# Tuning a minibinder against a mycobacterial STAS domain protein

The target is a STAS domain-containing protein from Mycobacterium.

Target sequence: MTALPDTYARFERCEPRNRYLIDCGAAQLHVHARGTATVLRLEGDIDVSNANLIGQAIRRFCRLNAPLILDVSHLDFLGVAGLRMLLTLNQEIRHADLHCSVVGGAALRHLTRVFIDHGLPIVDSVSEAMAAVDDRITARRLARSGALHQREPQREKPYAAIETITTLSALG

Starting binder: GKEEIRQEKIRILKKAIREVEIDLEFFKDYLDLSLVYRDDNKGASKRSREDLDEHIQNVKDLIAEFEAALAQEQRLLKKLEAQ

The structures and outcomes here are all predictions, with no affinity measurements behind them.

## The middle of helix 1 and its surroundings

The first step, Tyr30Leu with Asp40Glu, scores below the start. The binder's Tyr30 lies against target Ala33, Thr38 and Leu64 and hydrogen-bonds to Thr38, while Asp40 has no stable partner. Losing the ring and hydroxyl may be the cost, but the variant cannot be placed reliably on the target.

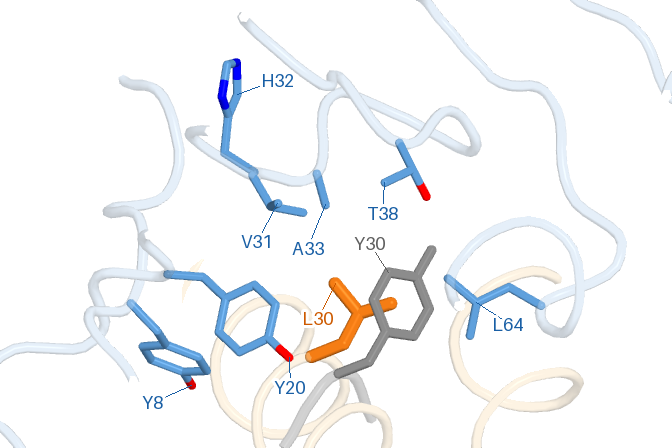
Tyr30Leu near target Ala33, Thr38 and Leu64, with the old side chain gray, the new one orange and target residues blue. In every panel, a dashed line is a polar contact in that particular model; a bond that most other predictions lack is treated as absent in the text.

Ser34Ile with Asn41Ile scores level with the start and is not kept. Position 34 still only grazes target Ala33, and loop position 41 stays free. The binder shifts, bringing its His55 against target Ala66 but giving up contacts with target Ile22, Ala33 and Gly35.

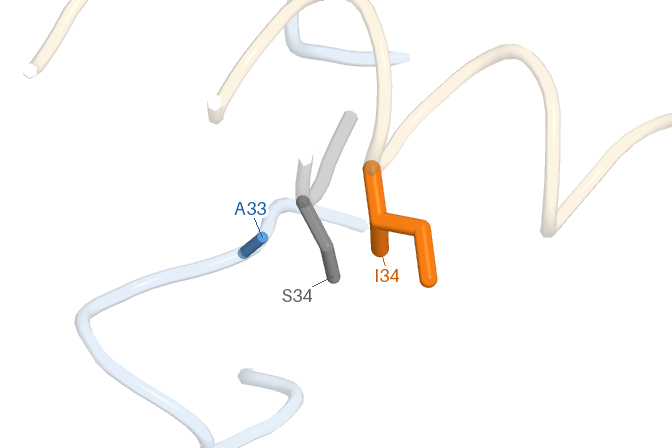
Ser34Ile beside target Ala33.

Glu8Arg with Val59Leu scores below the start. Originally Glu8 has no lasting contact and Val59 only brushes target Leu64. The variant's placement is uncertain, so the contacts leave this drop unexplained.

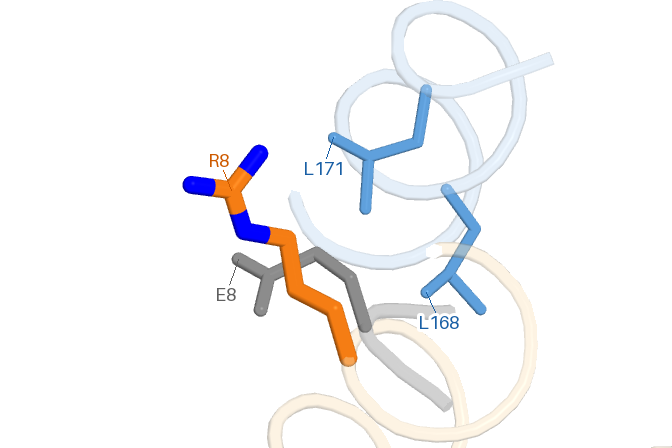
Glu8Arg near target Leu168 and Leu171.

On helix 2, Asp61Thr with Leu76Asn also scores below the start, again without a dependable pose. The old side chains only skim target Arg155 and Ile165, respectively. Threonine and asparagine are both poor helix formers, so the cost may lie in the binder's own fold.

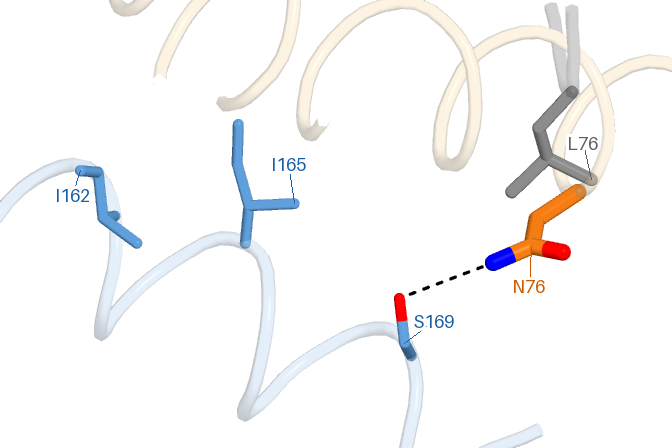
Leu76Asn near target Ile162, Ile165 and Ser169.

Combining Tyr30Phe and Asp51Lys gives a design that scores below the start. Phenylalanine lacks the hydroxyl that bonds to target Thr38, and lysine puts a positive charge where Asp51 forms a salt bridge with target Arg141. Either could hurt, and there is no trustworthy new pose to inspect.

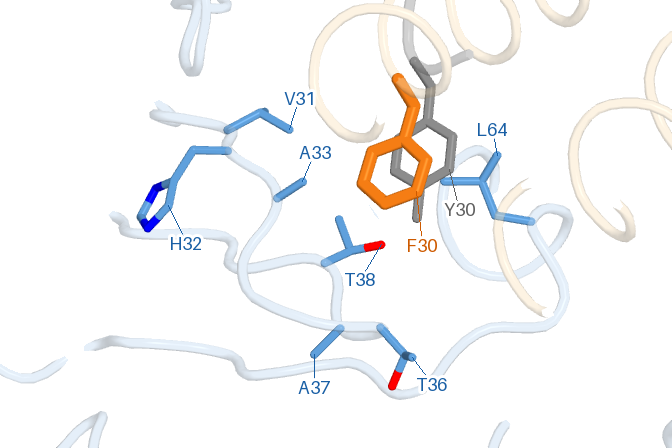
Tyr30Phe among target Ala33, Thr38 and Leu64.

## Along helix 1, toward target Arg13 to Tyr20

Asp32Glu scores about even with the start. The longer acid reaches target Arg13 for a salt bridge that aspartate does not make here, and the shifted binder gains contacts with target Pro158, Tyr159 and Ile165. These bring no net benefit, so the start remains the best design so far.

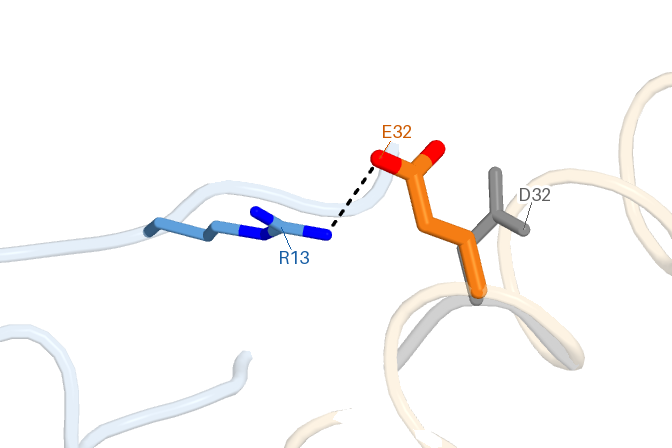
Asp32Glu beside target Arg13, with the old binder overlaid on the new pose.

Glu25Ile with Asp40Glu scores above the start, and both changes carry forward. Neither position holds a steady target contact before or after. Elsewhere, binder Leu13, Phe26 and Val59 now meet target Ile165, Ala57 and Leu64, respectively, suggesting an indirect gain in hydrophobic packing that cannot be assigned to either change.

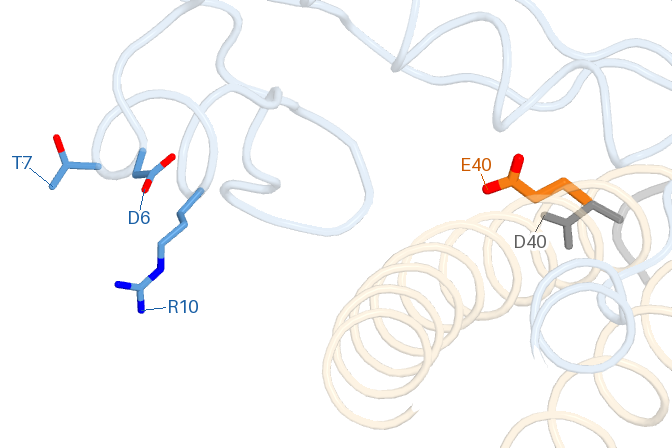
Asp40Glu with target Asp6, Thr7 and Arg10.

The next step, Val36Asn with the reversal Glu40Asp, scores above that design and replaces it. Both positions go from having no stable partner to engaging target Arg17. Asn36 rests against it and makes hydrogen bonds, including to its backbone, while Asp40 forms a salt bridge. Short polar side chains seem to suit this charged spot, though their contributions are not separated.

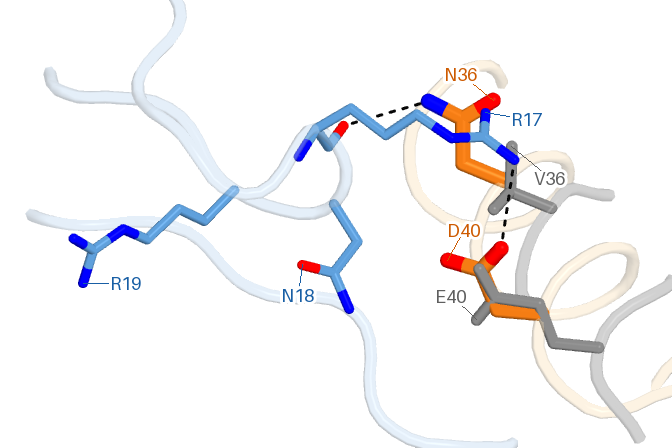
Val36Asn and Glu40Asp near target Arg17, Asn18 and Arg19.

Leu33Thr, on its own, scores far below the best design so far. Leucine spans target Asn18, Arg19, Tyr20, Val31 and His32, whereas threonine reaches only Arg19 and Tyr20. The shorter, more polar side chain probably leaves this patch underfilled. Binder Glu19 and Ile22 also lose hold of target Arg60.

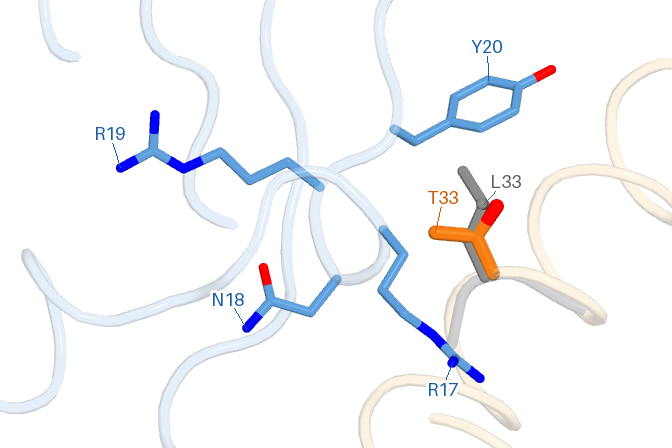
Leu33Thr beside target Arg17 through Tyr20, with the old binder overlaid on the new pose.

## Around target Arg60, Thr36 and the C-terminal stretch

Ile12Ser with Phe66Leu scores on a par with the best design so far and is set aside. Serine gives up light contacts with target Thr164, Ile165 and Leu168, while position 66 leaves target Pro158 and just grazes Arg63. Binder Glu19 and Ile22 lose target Arg60 here too, so that loss alone need not be costly.

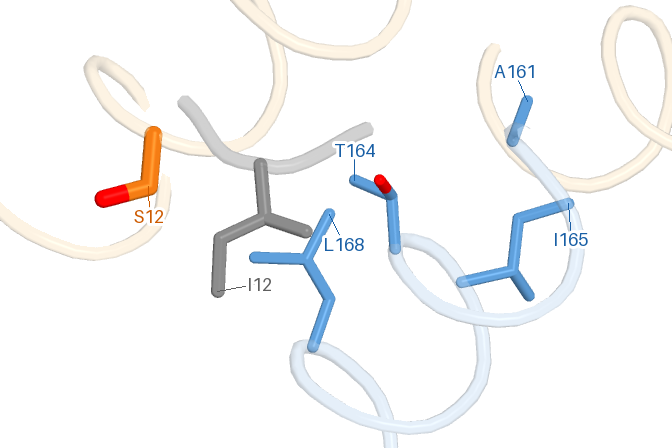
Ile12Ser facing target Thr164, Ile165 and Leu168.

With Val20Asp and Asn36Met, the binder scores far below the best design so far. Methionine leans on target Tyr20 in place of asparagine's hydrogen bonds to Arg17. Val20 has no regular target contact, and Asp20 only brushes target Pro158. The lost hydrogen bonds could be responsible, as could a charge disturbing the packing between the binder's helices.

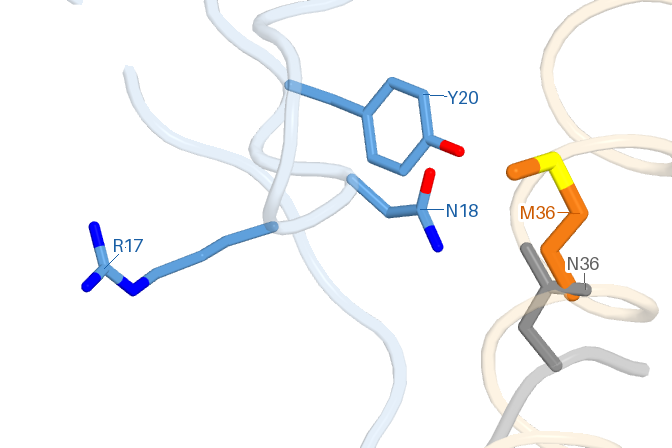
Asn36Met near target Arg17, Asn18 and Tyr20.

Asp23Glu with His55Leu likewise scores far below the best design so far. Asp23 forms salt bridges with target Arg60 and Arg63, but glutamate keeps only Arg60. Position 55 stays against target Thr36. This suggests that the acid's length matters at 23, although the paired changes prevent a firm assignment.

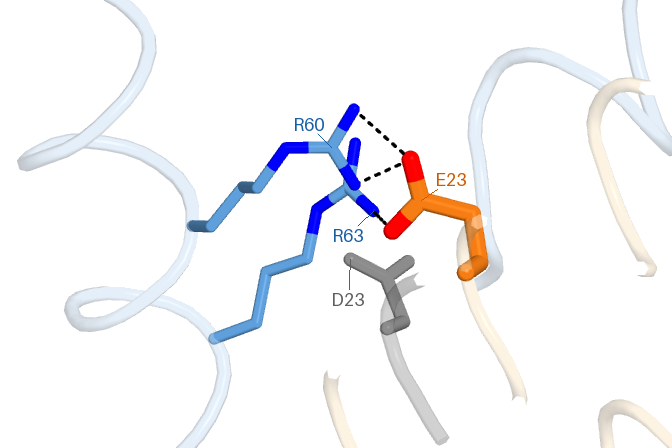
Asp23Glu beside target Arg60 and Arg63.

Asp40Glu paired with His55Thr scores far below the best design so far. Position 40 loses its salt bridge to target Arg17, and binder Asn36 loses its bond to that residue's backbone. Thr55 still meets target Thr36. The cause could be the loosening around Arg17, a β-branched residue in helix 2, or both.

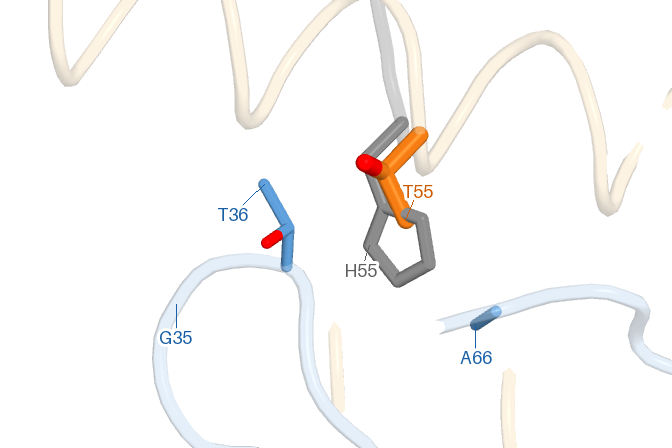
His55Thr near target Gly35, Thr36 and Ala66.

Arg18Glu with Gln72Lys scores about the same as the best design so far, and neither is retained. Position 18 stays off the target, while Lys72 firms up a faint contact with target Ile162. Binder Asp29 and Asp32 lose their salt bridges to target Arg13, hinting that those bridges contribute little.

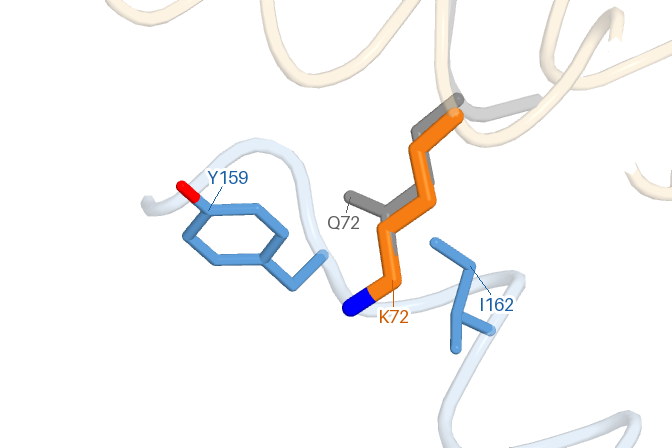
Gln72Lys beside target Tyr159 and Ile162.

## The target's sheet and neighboring loops

Asp29Met scores above the best design so far and is carried forward. Aspartate pairs with target Arg13 and touches Tyr20. Methionine instead settles among target Phe11, Tyr20, Ile22, Val31 and Phe61, a largely hydrophobic pocket that likely suits a flexible nonpolar chain better than a charge. Binder Asp32 also gains a hydrogen bond to target Tyr20, while binder Tyr30 loses its bond to Thr38.

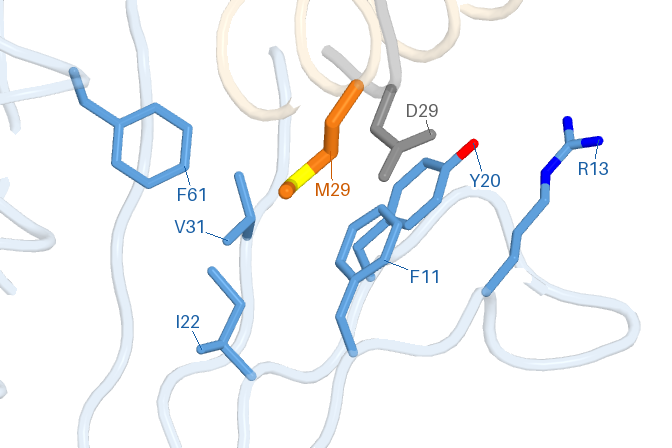
Asp29Met among target Phe11, Arg13, Tyr20, Ile22, Val31 and Phe61.

On this background, Asp40Glu with His55Leu scores level with the best design so far and is not adopted. Asp40 now hydrogen-bonds to target Asn18, a link glutamate loses. Leu55 keeps target Thr36 but drops Ala66. Tolerance of leucine here points toward Asp23Glu as the earlier problem, although the backgrounds differ.

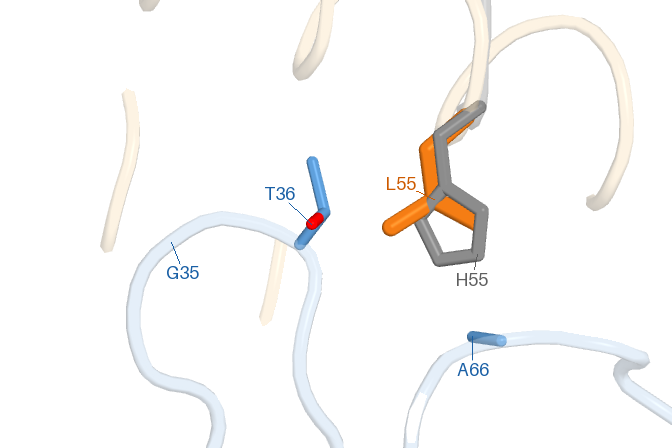
His55Leu near target Gly35, Thr36 and Ala66.

Asp40Tyr scores about even with the best design so far, so aspartate stays. Tyrosine gives up the hydrogen bond to target Asn18 and finds no lasting replacement, which suggests that bond is dispensable.

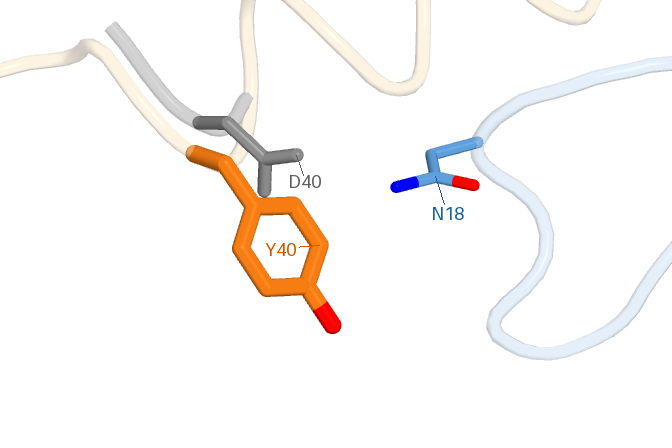
Asp40Tyr beside target Asn18.

## The whole interface

The best design overall carries Glu25Ile, Asp29Met and Val36Asn. It scores far above the start, and its interface is predicted with confidence.

Final binder: GKEEIRQEKIRILKKAIREVEIDLIFFKMYLDLSLNYRDDNKGASKRSREDLDEHIQNVKDLIAEFEAALAQEQRLLKKLEAQ

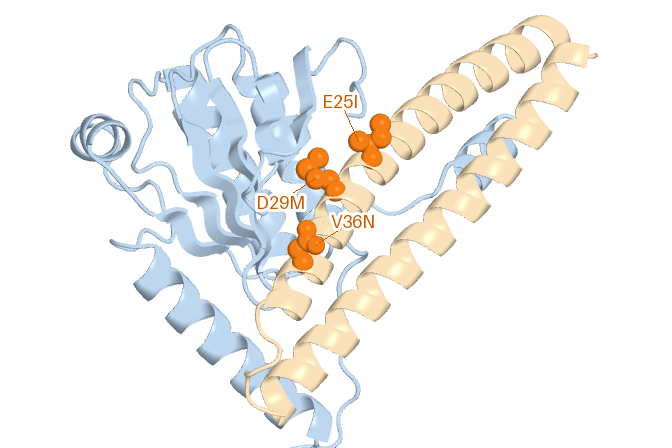
The final complex, with the target pale blue, the binder pale orange and side chains that differ from the start as orange spheres.

The predictions favor a hydrophobic face on binder helix 1. The clearest evidence is for methionine at 29, in the pocket around target Tyr20 and Phe61, and leucine at 33 beside it. In the final model, binder Ile25 covers target Thr2, Leu4 and Phe11, while the untested Phe26 and Phe27 lie along the target helix from Ala57 to Leu64. Binder Tyr30 sits against target Ala33, Thr38 and Leu64, and both designs that replace it score lower, though each carries a second change.

Around that face, the models favor acids opposite target arginines: Asp23 at Arg60 and Arg63, and Asp51 at Arg141. Asparagine is favored at 36, although its contact with target Arg17 does not persist in the final model. All three preferences rest on paired changes. Positions 12, 18, 66 and 72 tolerate the substitutions tried, as does 40 once Met29 is present.

For predicted binding, avoid aspartate at 29 and a small polar residue like threonine at 33. With less certainty, avoid a longer acid at 23, a positive charge at 51, aspartate at 20 and threonine at 55.